The surface this nanobody covers is part greasy, part acidic: a strand face lined with hydrophobic side chains, next to a loop crowded with aspartates. It belongs to a DUF5104 domain-containing protein from an unclassified Treponema. All structures and outcomes here are computed: a structure predictor's confidence in the interface stands in for binding, and nothing has been measured at the bench.

Target sequence: MKKLFYVVVYGMILFTEGWGWPLIFQDMKHIEKKKAEALLLAIKNKDKISFKKHFIPHIEHFSSHYDEDVDHLFERFQIQTYEVIDVMVYESALYQDGEGIVQWNVSMLIATDIGELRLMFVDVRKDYRHKENVGIRGLFLLEERKADEIDFDDFDLSTLPYGVYVESIK
Starting nanobody: QVQLQESGGGLVQAGGSLRLSCVASGRITNNWINVWFRQAPGKERKFVAAIFVGGTSYAESVKGRFTISRDNAKNTVHLQMNSLKPEDTAVYYCHSKHFWLMREYWGKGTQVTVSS

Numbering simply runs along each chain, not by an antibody scheme. In the starting model, the binder's CDR1 residue Arg27 pairs with target Asp151 and Asp154, while CDR2 Phe52 lies on target Tyr90. CDR3 does most of the work: Phe99 and Trp100 cover the strands, Lys97 meets target Asp86, and Arg103 meets target Glu144 and Asp148.

### L101T + E104N

Versus the best design so far, here the starting one, the L101T + E104N variant is probably the weaker binder, by a wide margin. Leu101, in CDR3, rests on target Phe152 and makes a backbone H-bond to Arg118. Glu104 has no steady contact. With both changes the model no longer settles on a placement. Threonine is smaller and more polar than leucine, so it may suit Phe152 less well, but the pair isn't separated. The starting design stays in place.

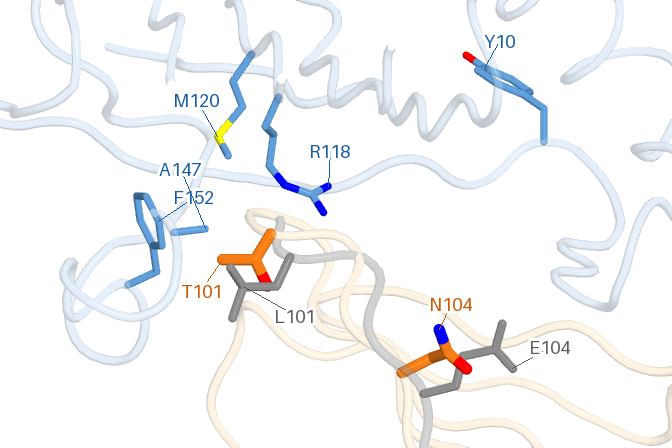
L101T and E104N near target Arg118, Met120 and Phe152, with old side chains in gray, new ones in orange and target residues in blue. These views use one predicted model apiece and draw its polar contacts as dashes; the text counts only contacts that most of the models share.

### V53L

V53L seems to enhance affinity, a plain gain in the prediction. Val53, in CDR2, only grazes target Tyr90; Leu53 makes a fuller contact with it, and the whole pose shifts a little. The likely reason is size: leucine offers more hydrophobic surface to the ring. This variant becomes the best design so far.

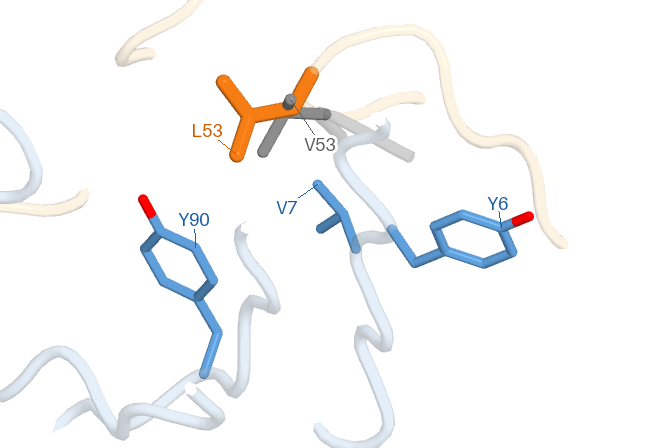
V53L with target Tyr6, Val7 and Tyr90.

### L53N + S57R + M102L

Tried L53N, S57R and M102L together; binding to the target drops sharply, per model. Leu53 was on Tyr90, Ser57 (CDR2) touched nothing steadily, and Met102 (CDR3) lay across target residues from Asp86 to Met88, plus Ser107, Met108 and Arg118. None of this survives as a confident placement. Asparagine's polar side chain is probably a poor partner for Tyr90, though three changes at once leave the blame shared. The V53L design carries on.

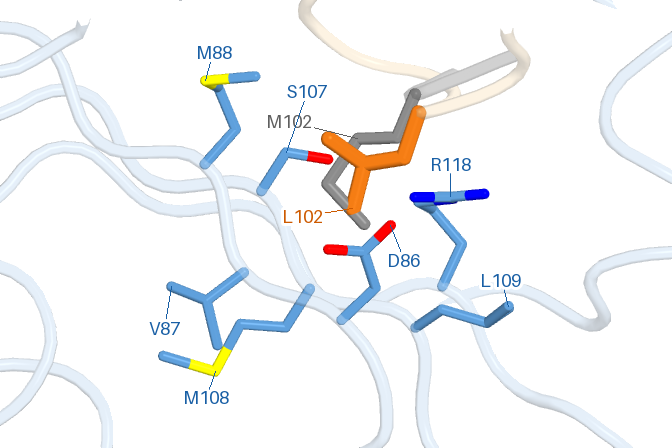
M102L with target Asp86, Met88, Met108 and Arg118.

### F99L

Once F99L is introduced, the predicted interaction between this binder and the target weakens, plainly but not drastically. Phe99 in CDR3 touches target Met88, Val89, Tyr90 and Asn105; Leu99 keeps only Met88 and Tyr90. The pose shifts, bringing binder Phe47 onto target Phe15 and Phe52 onto Ile13, but also binder Glu44 close to the like-charged Glu17. Leucine's smaller, non-aromatic side chain probably covers less of the strand. The change isn't kept.

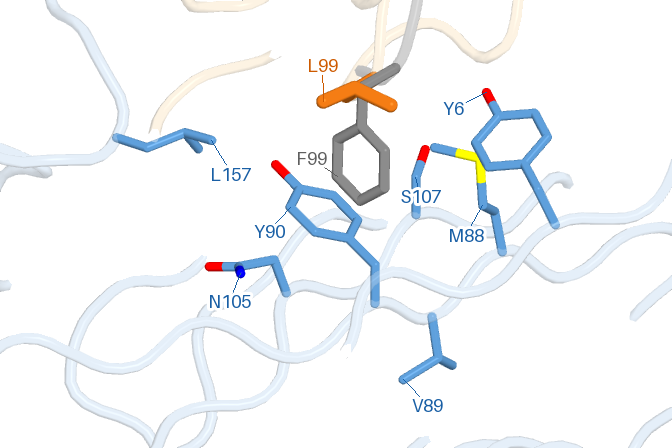
F99L with target Met88, Val89, Tyr90 and Asn105.

### L53V + M102G

L53V with M102G, within the binding region of the binder, has a neutral influence on predicted binding to the target. Val53 still rests on Tyr90, while Gly102 gives up nearly everything Met102 touched, keeping a graze of Arg118. In the shifted pose, binder Arg103 gains an H-bond to the backbone of target Glu144, which may help offset the lost side chain. With no gain, the best design so far keeps Leu53 and Met102.

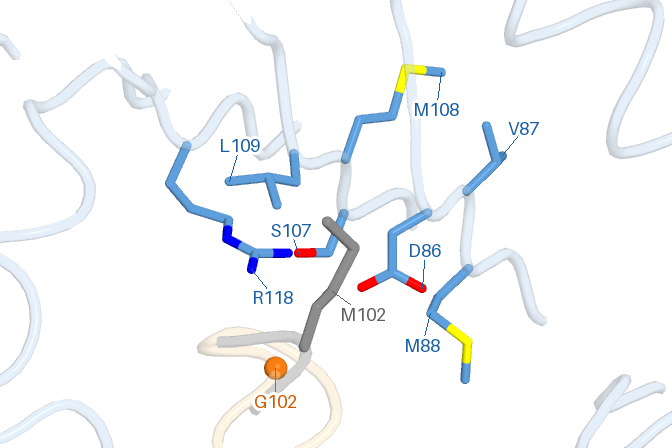
M102G with target Asp86, Met88, Met108 and Arg118.

### F99L + M102F + R103K

Versus the best design so far, the F99L + M102F + R103K variant is probably the weaker binder, and by a lot. All three CDR3 residues lose their confident placement, including Arg103, which had paired with target Glu144 and Asp148. F99L alone cost less than this, so the added changes seem to matter. Lysine keeps the positive charge, so lost charge can't be the reason; phenylalanine's bulk at 102 may be. The variant is dropped.

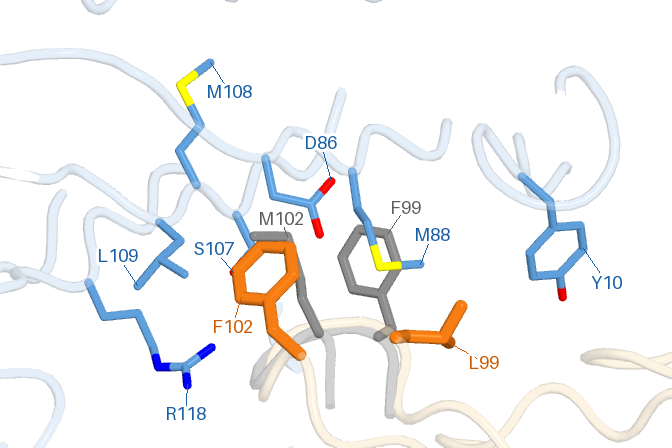
M102F and F99L with target Asp86, Met88, Met108 and Arg118.

### I33V + F99Y + R103S

I33V, F99Y and R103S together seem to diminish affinity, with a large predicted loss. Ile33 in CDR1 only brushed target Met88, so it had little to lose. Phe99 and Arg103 had much more, and the model now gives no trustworthy pose. Serine can't supply the positive charge that faced Glu144 and Asp148, a plausible contributor, but this trio doesn't isolate it. The best design so far is unchanged.

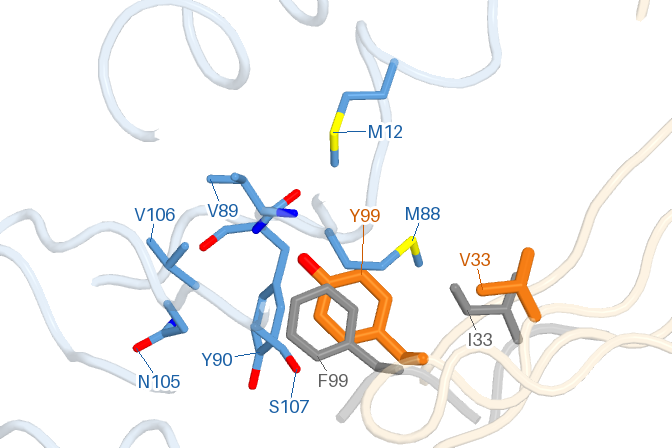
F99Y and I33V with target Met12, Met88, Val89 and Tyr90.

### L53I

Tried L53I; binding to the target drops, per model, and the fall is large. Leu53 rested on Tyr90; with Ile53 the predicted placement falls apart. The contacts don't explain this. Isoleucine is as hydrophobic as leucine and about the same size, and valine, which is branched much like it, was tolerated here. Leu53 stays.

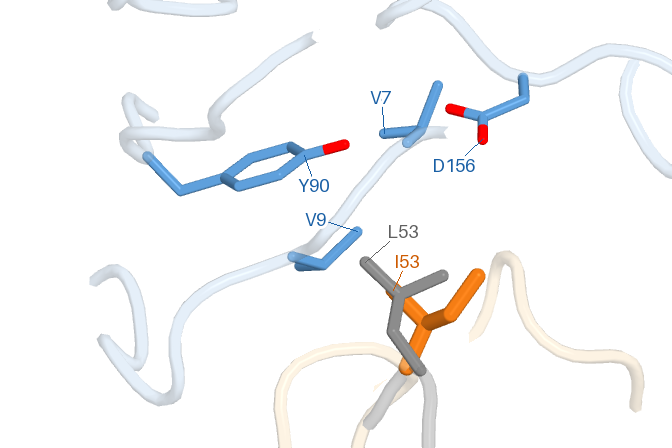
L53I with target Val7, Val9, Tyr90 and Asp156.

### N31D + F52Y + F99Y

Once N31D, F52Y and F99Y are introduced, the predicted interaction between this binder and the target weakens severely. Asn31 in CDR1 made H-bonds to the backbone of target Phe152 and Phe155, and Phe52 and Phe99 both lay on Tyr90; no confident pose remains for any of them. Asp31 would put a negative charge beside an aspartate-rich loop, so repulsion is a fair suspect among the three. The design reverts.

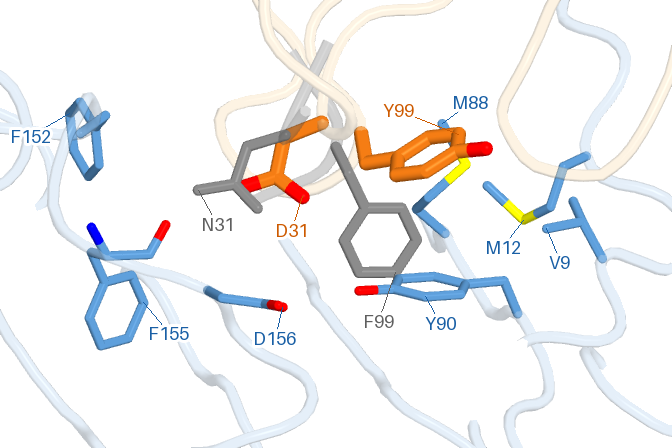
F99Y and N31D with target Met88, Tyr90, Phe152 and Phe155.

### G55V + W100Y

G55V with W100Y, within the binding region of the binder, favors predicted binding to the target, a plain improvement. Position 55 (CDR2) has no steady contact before or after. Trp100 covered target Asn105, Ser107, Met120 and Leu157; Tyr100 covers Phe152, Phe155 and Leu157, and its side chain H-bonds to the backbone of Leu157. Arg27 loses its pairing with Asp154 in the shifted pose. Tyrosine's mix of ring and hydroxyl may suit this spot, though G55V isn't ruled out as a contributor. Both changes carry forward.

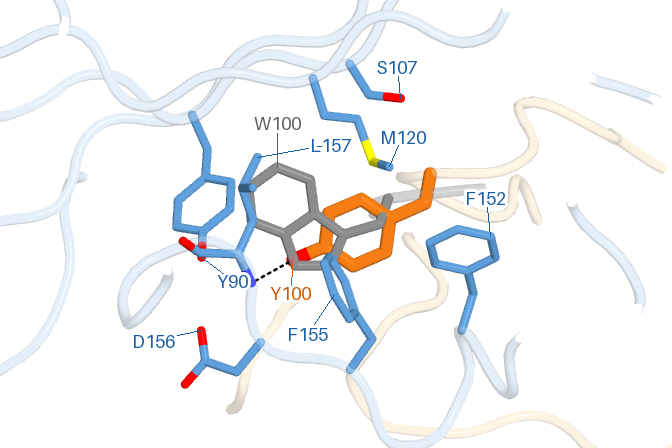
W100Y with target Met120, Phe152, Phe155 and Leu157.

### N30D + S57D + M102Q

Versus the best design so far, the N30D + S57D + M102Q variant is probably the stronger binder, again by a plain step. Position 30 (CDR1) has no steady contact either way. Ser57 had an H-bond to the backbone of target Ile13 and touched Phe15; Asp57 has neither. Gln102 keeps Asp86 and Met88, and adds an H-bond to Arg118. That polar link is a reasonable source of the gain, but the trio isn't split. All three changes are kept.

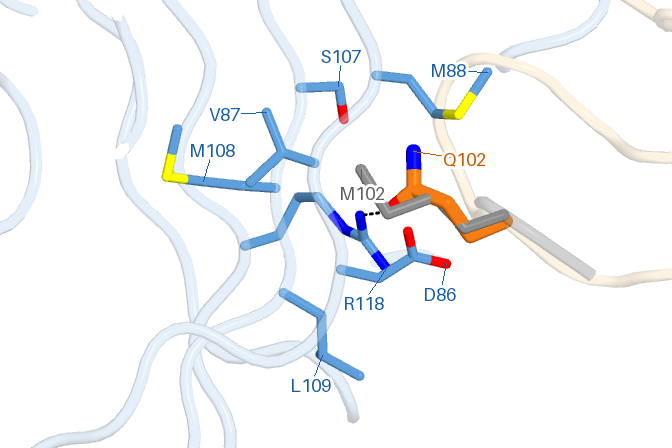
M102Q with target Asp86, Met88, Met108 and Arg118.

### F52Y + L101P + Q102W

F52Y, L101P and Q102W together seem to diminish affinity, with a large predicted drop. They disturb Phe52 on Tyr90, Leu101 on Phe152, and Gln102 with its H-bond to Arg118, and the model finds no reliable pose. Tryptophan is far bulkier than glutamine and may not fit beside Asp86 and Met88, but any of the three could be responsible. None is kept.

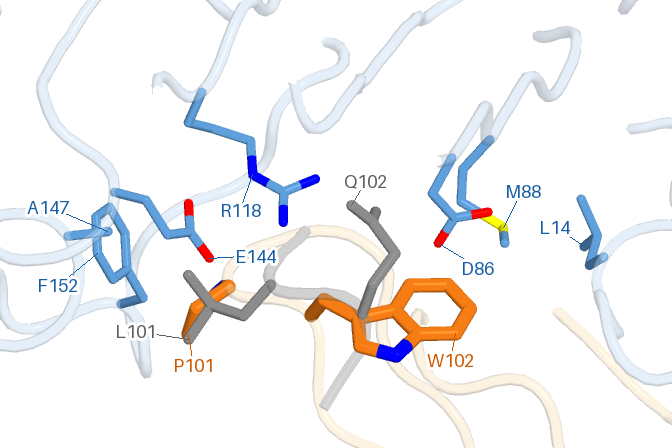
Q102W and L101P with target Asp86, Met88, Arg118 and Phe152.

### R27H + I33A

Tried R27H with I33A; binding to the target drops a long way, per model. His27 loses the salt bridge to Asp151 and only grazes Asp153, while Ala33 lets go of target Met12. The pose shifts too, and binder Trp32 and His98 both lose their H-bonds to Asp153. Histidine is less reliably charged than arginine, which probably hurts against aspartates, though I33A may share the blame. Arg27 and Ile33 stay.

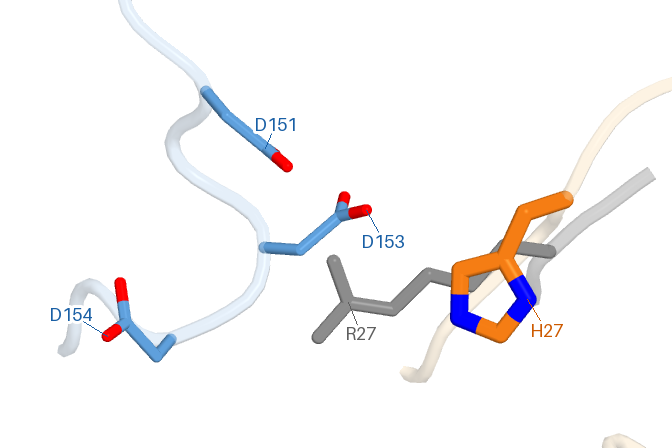
R27H with target Asp151, Asp153 and Asp154.

### F99Y

Once F99Y is introduced, the predicted interaction between this binder and the target weakens greatly. This time the change is alone. Phe99 lay on Met88, Val89 and Tyr90; Tyr99 has no confident placement. The only difference is a hydroxyl, so the likely trouble is a polar group in a largely hydrophobic contact. Phe99 is retained.

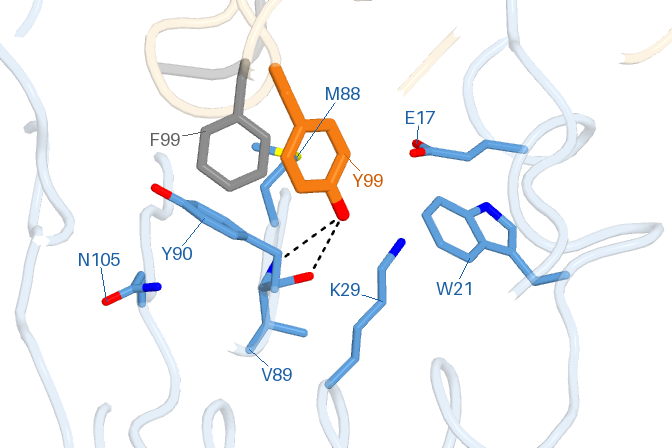
F99Y with target Met88, Val89, Tyr90 and Asn105.

### T29H + F52V + Q102D

T29H, F52V and Q102D, within the binding region of the binder, disfavor predicted binding to the target, and strongly. Thr29 (CDR1) had an H-bond to Asp153, Phe52 lay on Tyr90, and Gln102 sat by Asp86 and Arg118. The pose is lost. Asp102 could pair with Arg118 but also sits near the like-charged Asp86, so repulsion is possible; the other two changes may matter as much. The best design so far holds.

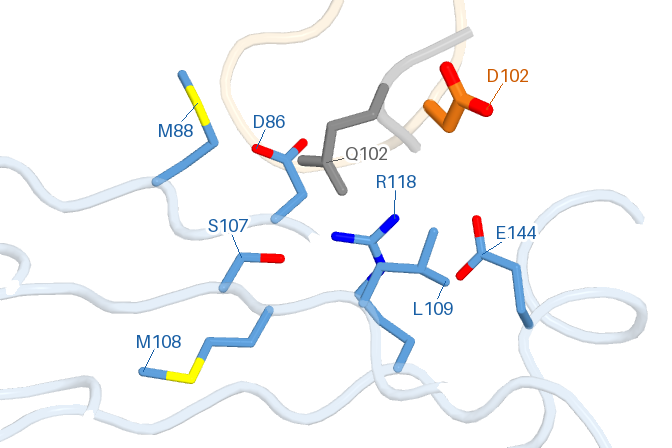
Q102D with target Asp86, Met88, Arg118 and Glu144.

### D57A + Y100L

Versus the best design so far, the D57A + Y100L variant is probably the weaker binder, by a wide margin. Leu100 still touches Met120, Phe152, Phe155 and Leu157, but loses the side-chain H-bond to Leu157's backbone and its own backbone H-bond to Ser107. Ala57 picks up target Trp21, and Arg27 regains Asp154, yet the prediction still falls. Leucine has no hydroxyl or ring, a likely part of the cause. The variant is rejected.

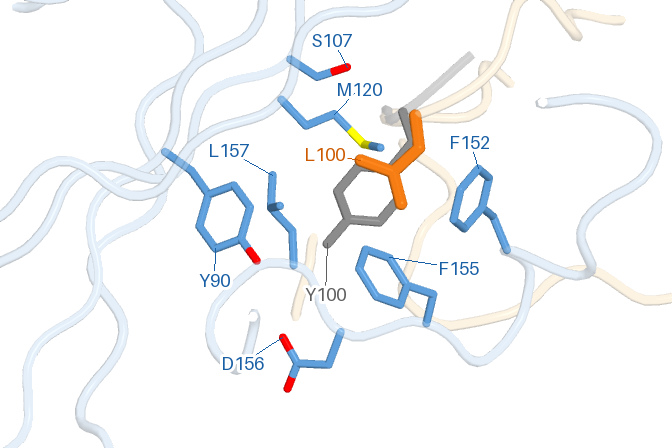
Y100L with target Ser107, Met120, Phe155 and Leu157.

### Where the design ends up

The overall best is the N30D + S57D + M102Q variant, which also carries V53L, G55V and W100Y. It is predicted to be a far better binder than the starting design.

Final nanobody: QVQLQESGGGLVQAGGSLRLSCVASGRITDNWINVWFRQAPGKERKFVAAIFLGVTDYAESVKGRFTISRDNAKNTVHLQMNSLKPEDTAVYYCHSKHFYLQREYWGKGTQVTVSS

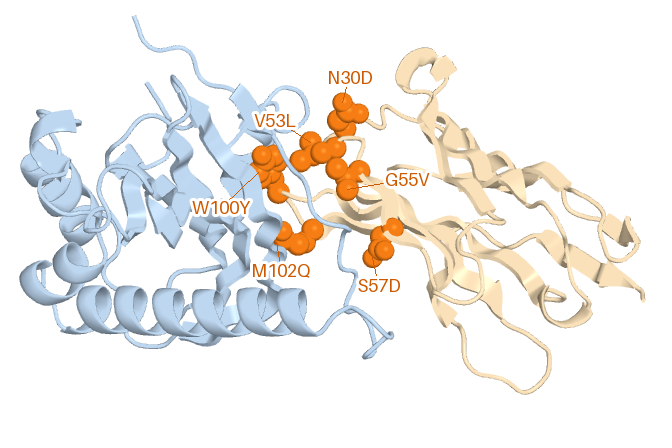
The whole final complex, with the target in pale blue, the binder in pale orange, and side chains that differ from the start as orange spheres.

### What this target wants from a binder

The predictions favor a hydrophobic, aromatic center with positive charge around it. Position 99 is the clearest case: keep phenylalanine, since leucine alone costs something and tyrosine alone costs a lot. At 53, leucine beats valine against Tyr90, and isoleucine fails for reasons the contacts don't show. At 100, tyrosine looks best, combining ring contacts with an H-bond, though it was only tried alongside other changes.

Position 102 seems to prefer something flexible that can sit by Asp86 and reach Arg118. Glutamine does this in the final design; leucine, phenylalanine, tryptophan and aspartate all appear in failed combinations.

The target's acidic residues call for Arg27, Lys97 and Arg103. Replacing either arginine coincided with large losses, though never in isolation, and Lys97 was never tested. Be wary of adding acids beside those aspartates, as N31D hints. Acids at 30 and 57, which have no steady contact in the final model, were tolerated. Phe52 and Leu101 are also best left alone, since every variant that changed them did much worse, always with other changes present.